Side-chain changes in a minibinder against a phage connector protein

The target was the phage gp6-like head-tail connector protein from Erysipelotrichales.

Target sequence: MDNMAKLTILKNNLQMLNNTNDEYLDSLLEQAESLMKREGIQNDETMDYHMAQIDYAAFLFRKRANLEAPFPDHLRWELNNLLFSQKAR

Starting binder sequence: DENFAAEVDAVGDGGDVTKADLLEAIDRIKRESTNPDFKRLLNLFSIVVAESDSEDRRRRILRLLRRVARRGRLSAAEADAFAQELLAILD

Here is the predicted structure of the unmutated complex.
């Protein structure tokens, strides 16, 4: 999945109708990949990886507006599934 | 709470700890359990068993799975702790 496709899905997730935040959202997608790598999750170019990256970036965006926002349970288990699948191979 | 030890006790009695036997036992427990954190942890076990290429690794997984099955019901924190033990088996 290319970066434009990721950005499009992320904007739809956040219900954004314009391009005002595009550069910032791109930076969040990069931050998400870096944070996932620190947890041991490699970019294997699978759909599961890209969807987790997008969900992570969406969380980072929402957390900016609300520092109390908890880490979503579904995202934690998406990341666990990726990590264990990659480590088990 | 629920105790699923019986579902895993027979695995390996014939000598070999196979993927098929482990996956079948895990699937039965997942279908019977009503605890979401327990089921999520069992999904990780299924992933790891399906990718295992060594009976020795499957025996280590089985020993941990037996401990998990005896608990039957886990909080999110307890499931995370068992997930860390499972991760350690993978190096």
């Amino acid at each position: 999945m290319d970066n434009m496709a990721k950005l499009t899905i992320l904007k739809n997730n956040l219900q954004m109708l314009n391009n005002t935040n595009d550069e910032y959202l791109d930076s969040l997608l990069e931050q998400a990949e870096s944070l996932m790598k620190r947890e041991g999750i490699q970019n294997d170019e699978t759909m599961d990886y890209h969807m987790a990256q997008i969900d992570y970036a969406a969380f980072l965006f929402r957390k900016r507006a609300n520092l109390e926002a908890p880490f979503p349970d579904h995202l934690r288990w998406e990341l666990n599934n990726l990590l264990f699948s990659q480590k088990a191979r | 709470d629920e105790n699923f030890a019986a579902e895993v006790d027979a695995v390996g009695d014939g000598g070999d700890v196979t993927k098929a036997d482990l996956l079948e036992a895990i699937d039965r427990i997942k279908r019977e359990s009503t605890n979401p954190d327990f089921k999520r942890l069992l999904n990780l076990f299924s992933i790891v068993v399906a990718e295992s290429d060594s009976e020795d690794r499957r025996r280590r997984i089985l020993r941990l799975l037996r401990r998990v099955a005896r608990r039957g019901r886990l909080s999110a924190a307890e499931a995370d702790a068992f997930a860390q033990e499972l991760l350690a088996i993978l190096d």

All structures were computed rather than measured, as was every verdict on whether a mutation strengthened, weakened or preserved binding.

The first candidate carried S52V, in a binder loop, and was predicted to bind more tightly than the starting design. Serine had made no steady contact with the target, whereas valine grazed target A88, perhaps giving its methyl group a nonpolar partner. Elsewhere, binder R40 gained contact with target D73, and binder L87 lost touch with target L83. This candidate became the reference, the best design so far and the base for further mutations.

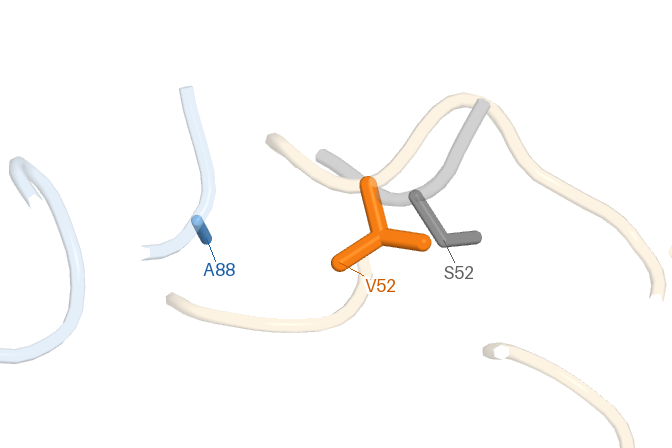
S52V beside target A88, with the old side chain in gray, the new one in orange and target residues in blue. Only one of the repeated predictions is pictured each time, with dashes for its possible hydrogen bonds; the description keeps to bonds found in a majority of the models.

Together, L44S in the binder's helix 3 and A83I in its helix 5 were expected to leave it far less able to bind. L44 had rested against target W77, N80, N81 and F84, while A83 had brushed W77 and F84. The mutant could not be placed reliably on the target, and neither mutation could be blamed alone.

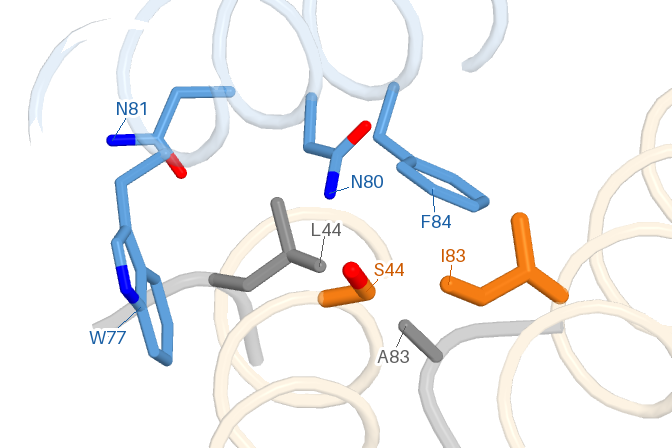
L44S and A83I, with target W77, N80, N81 and F84.

E51N, in helix 3, destabilized the modelled complex. Glutamate had lain against target A88 and formed a salt bridge with target R89. Asparagine touched both and hydrogen-bonded to R89, but this neutral contact probably did not make up for the lost charge pairing.

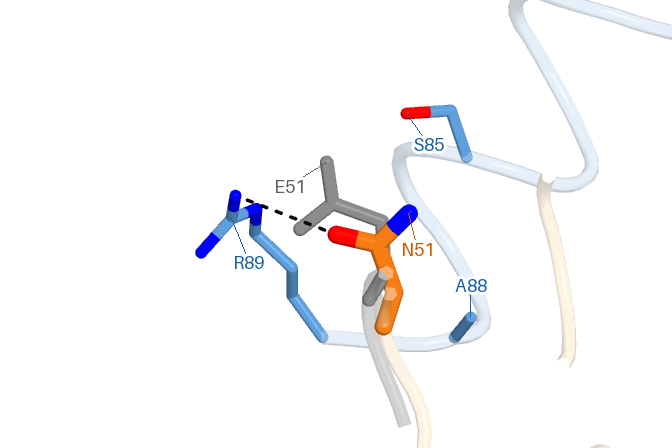
E51N, with target S85, A88 and R89.

According to the prediction, I47W in helix 3 would make binding weaker. Isoleucine had fitted against target N81 and S85, and with tryptophan no dependable binding arrangement emerged. The large ring may have needed more room than the target helix offered.

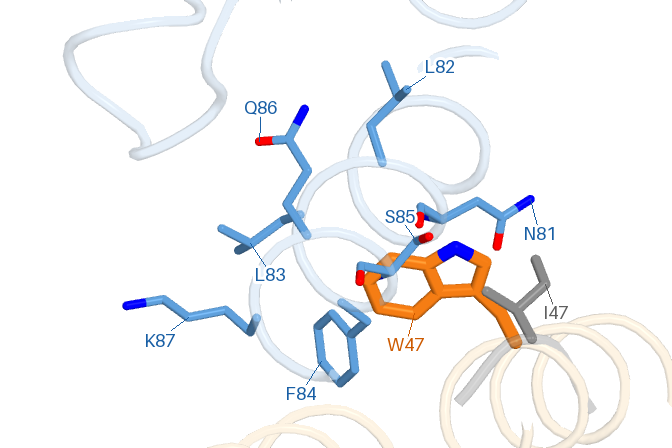
I47W laid onto the earlier design's pose, with target residues N81 through K87.

Combining L41R in helix 3 with L87S in helix 5 was predicted to render the binder far less sticky toward the target. L41 had touched target W77, and L87 target F84. The mutant's position was uncertain. Taking nonpolar partners from both aromatic rings was a plausible cause, though the two effects could not be separated.

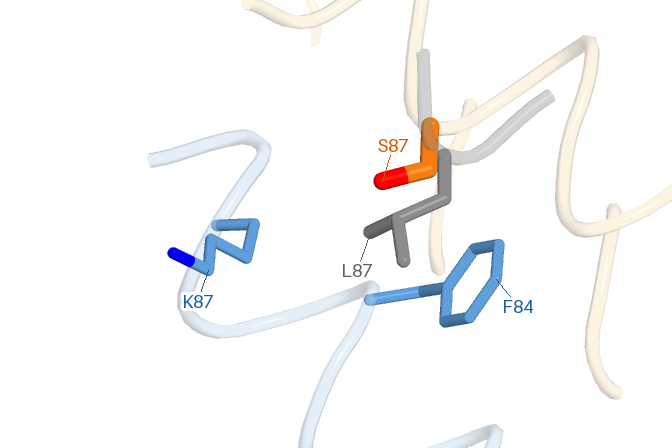
L87S laid onto the earlier design's pose, with target F84 and K87.

A candidate with E51N and A83F was set against the reference, and its computed binding was far inferior. No convincing complex replaced the one in which E51 paired with target R89 and A83 skimmed target W77 and F84. Since E51N alone had cost less, the bulky phenylalanine probably added to the damage.

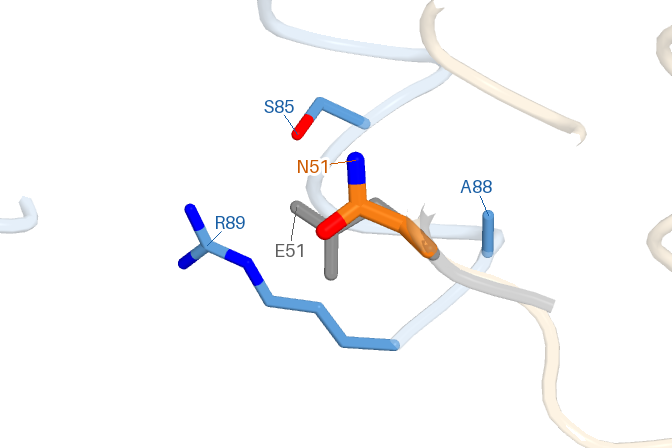
E51N laid onto the earlier design's pose, with target S85, A88 and R89.

With R40F, in helix 3, predicted binding was much looser than in the reference. Arginine had lain against target D73 and W77, and the mutant had no trustworthy placement. Phenylalanine could in principle pack against tryptophan, but it offered nothing polar to the acidic D73.

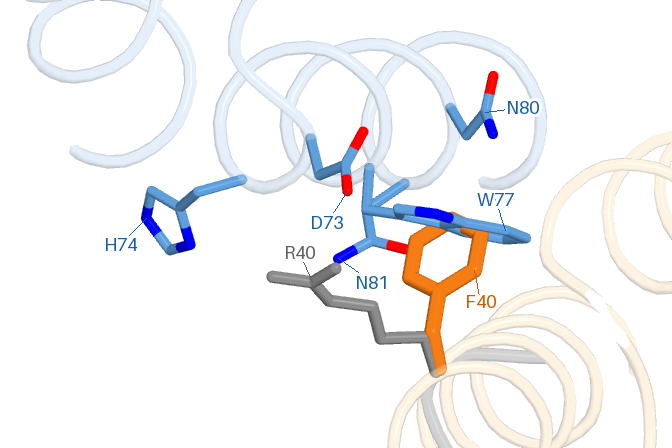
R40F laid onto the earlier design's pose, with target D73, H74, W77, N80 and N81.

L44Y was expected to leave the binder less able to bind. Tyrosine hydrogen-bonded to target N80 and still touched F84, but gave up leucine's contacts with W77 and N81. Binder I47 and V48 gained contact with target F84 and A88, respectively, while binder R40, A79 and L90 lost their respective contacts with target D73, W77 and F84. The larger ring seemed to have shifted the interface at a cost that the hydrogen bond did not repay.

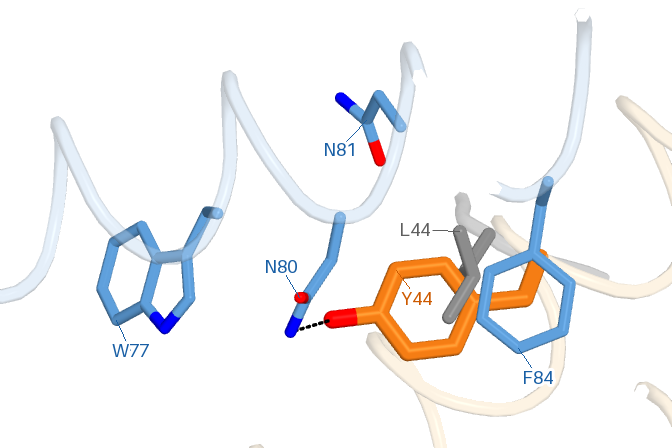
L44Y, with target W77, N80, N81 and F84.

L87F greatly destabilized the modelled complex. Leucine had leaned on target F84, and phenylalanine left the binder without a well-defined position. Together with the earlier pair containing L87S, this suggested that leucine's shape mattered here as well as its nonpolar character.

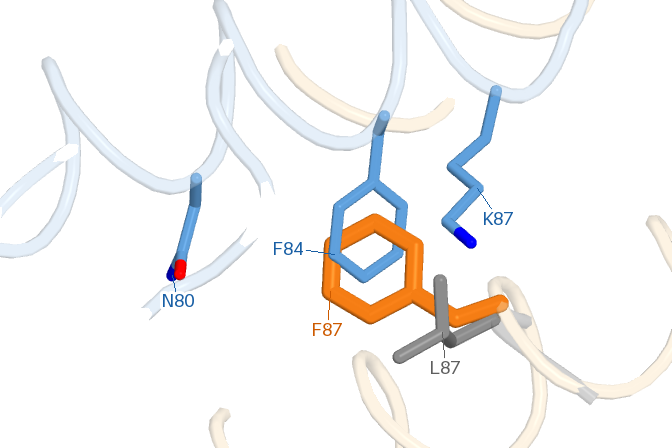
L87F laid onto the earlier design's pose, with target N80, F84 and K87.

The prediction for L44I was that binding would be much weaker. Leucine's contacts with target W77, N80, N81 and F84 gave way to an unresolved interface. Isoleucine is the same size but branches closer to the backbone, which may have put bulk where the two helices needed clearance.

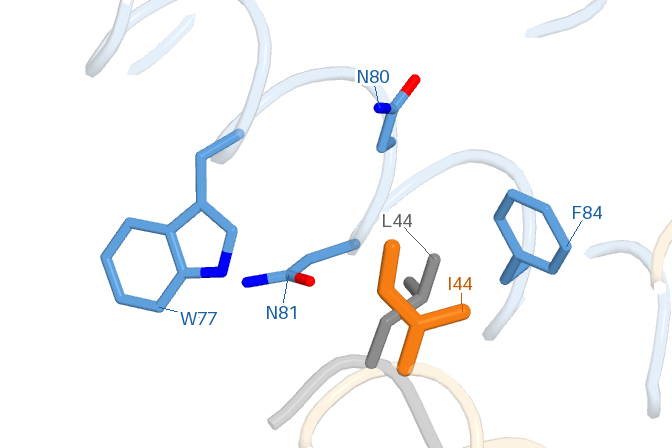
L44I, with target W77, N80, N81 and F84.

R40E rendered the binder less sticky in the prediction. Glutamate kept the contact with target W77 but lost the one with target D73. Repulsion between the two acidic side chains was a likely reason.

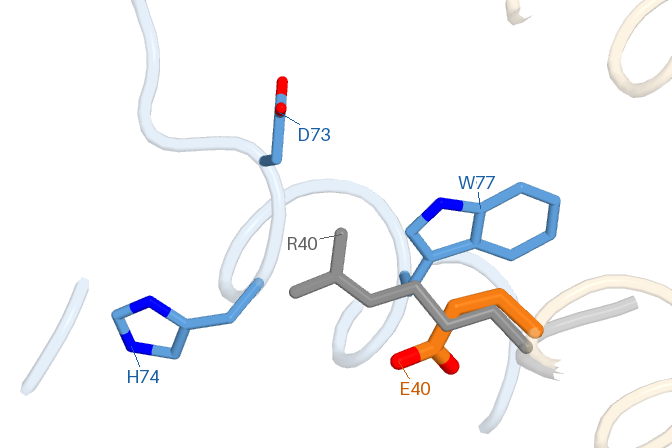
R40E, with target D73, H74 and W77.

When R40L and the helix 5 mutation L90A were jointly compared with the reference, computed binding was far poorer. R40 had met target D73 and W77, and L90 had covered target F84, K87 and A88. No reliable complex emerged, possibly because both ends of the interface were disturbed at once, but each mutation's share remained unknown.

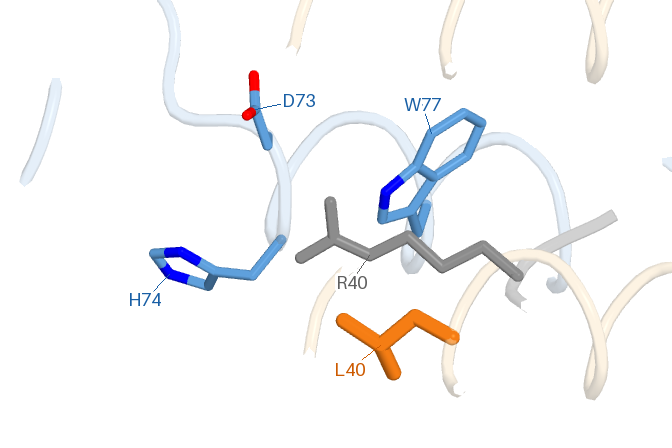
R40L, with target D73, H74 and W77.

The candidate with D1S at the binder's N-terminus and D80E in helix 5 was predicted to bind more tightly than the reference. Position 1 made no steady target contact before or after. D80 had only grazed target R76, whereas glutamate, one carbon longer, hydrogen-bonded to target N80. Extra reach was a possible explanation, although neither mutation was tested alone. Both were carried forward with S52V in the new reference.

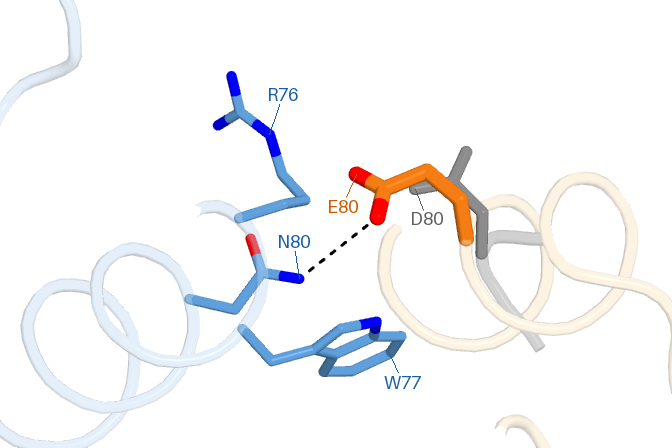
D80E, with target R76, W77 and N80.

L44G was expected to leave the binder better able to bind. Where leucine had pressed on target W77, N80, N81 and F84, glycine only skimmed N81 and F84. However, binder I47 now reached target F84, binder V52 settled onto target A88, and binder D91 formed a salt bridge with target K87, although binder L90 lost F84. Removing the side chain may have let the surrounding residues seat better. This candidate became the reference.

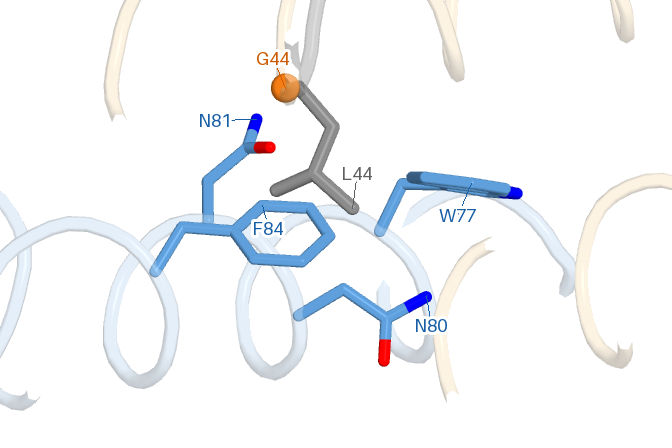
L44G, with target W77, N80, N81 and F84.

E32R, in helix 2, left the stability of the modelled complex about the same. Neither side chain made steady contact with the target, which probably explained why reversing the charge mattered so little. The mutation was not kept.

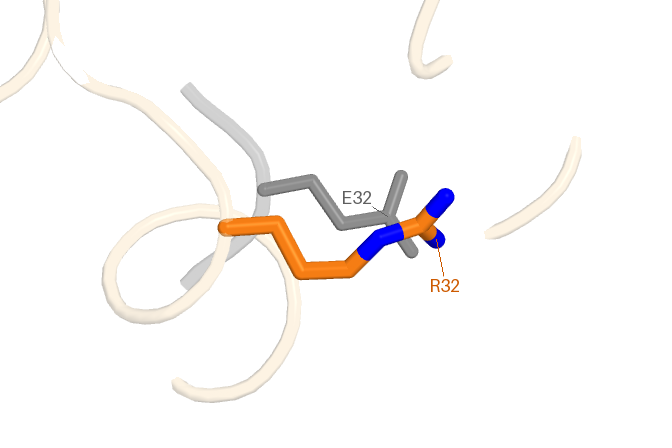
E32R, with no target residue close enough to be drawn.

Going by the prediction, I47V would make binding much weaker. Isoleucine had spanned target N81, F84 and S85, and the valine mutant could not be positioned with confidence. With tryptophan also unfavorable, this site appeared to need a closely matched size.

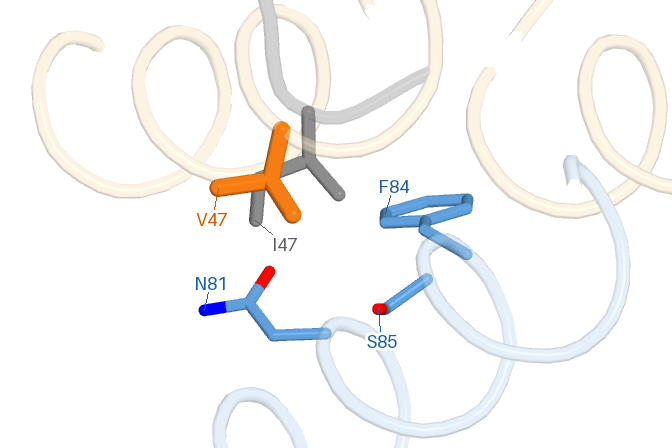
I47V laid onto the earlier design's pose, with target N81, F84 and S85.

A79W, in helix 5, was computed to make the binder far less sticky. The small alanine had sat against target W77, and its replacement yielded no credible bound arrangement. A second tryptophan probably crowded the target's own.

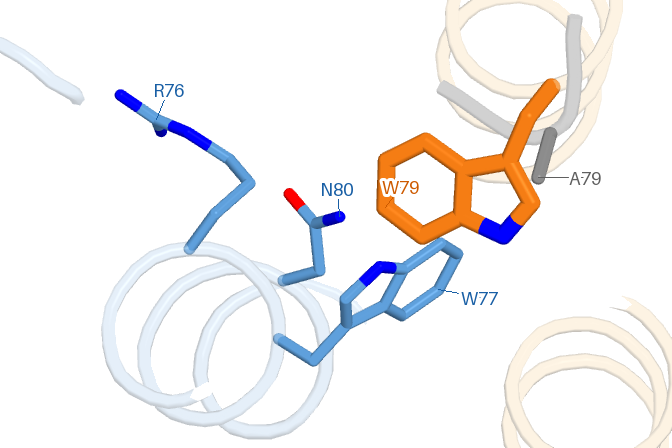
A79W laid onto the earlier design's pose, with target R76, W77 and N80.

The best design overall combined D1S, L44G, S52V and D80E. It had a confidently modelled interface and was predicted to bind far better than the starting design.

Final binder sequence: SENFAAEVDAVGDGGDVTKADLLEAIDRIKRESTNPDFKRLLNGFSIVVAEVDSEDRRRRILRLLRRVARRGRLSAAEAEAFAQELLAILD

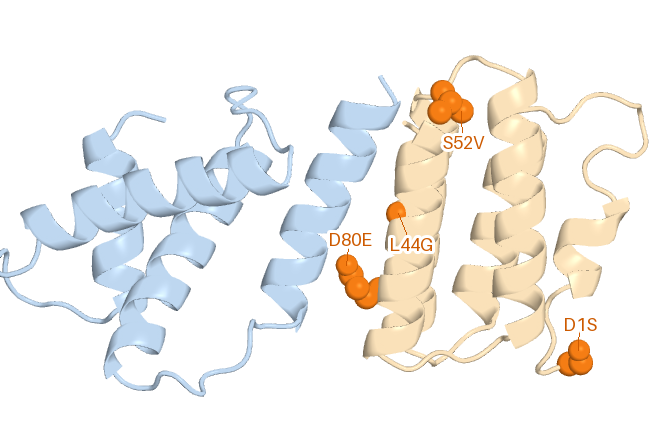
The whole final complex, with the target in pale blue, the binder in pale orange and the side chains that differ from the start as orange spheres.

Taken together, the predictions favored a binder that laid helices 3 and 5 along the target's helical stretch from D73 to A88, surrounding target W77 and F84 with mostly aliphatic side chains. Binder L41, A79 and A83 met W77, while binder I47, V48, L86 and L87 met F84, and binder V52 and L90 covered target A88. Among the residues tried, the preferences were isoleucine at 47, valine at 52, leucine at 87, and alanine at 79 and probably 83. Glycine did best at 44, though size alone did not explain the ranking there.

Around that nonpolar center, the predictions favored long polar side chains on the binder: arginine at 40 beside target D73 and W77, glutamate at 51 near target A88 and R89, and probably glutamate at 80 for target R76 and N80. In the final model, binder E51 no longer showed its earlier salt bridge, while binder D91 paired with target K87. What the predictions disfavored was an aromatic ring at binder position 40, 44, 47, 79 or 87, isoleucine at 44, a shorter side chain at 47, asparagine at 51, or a negative charge at 40.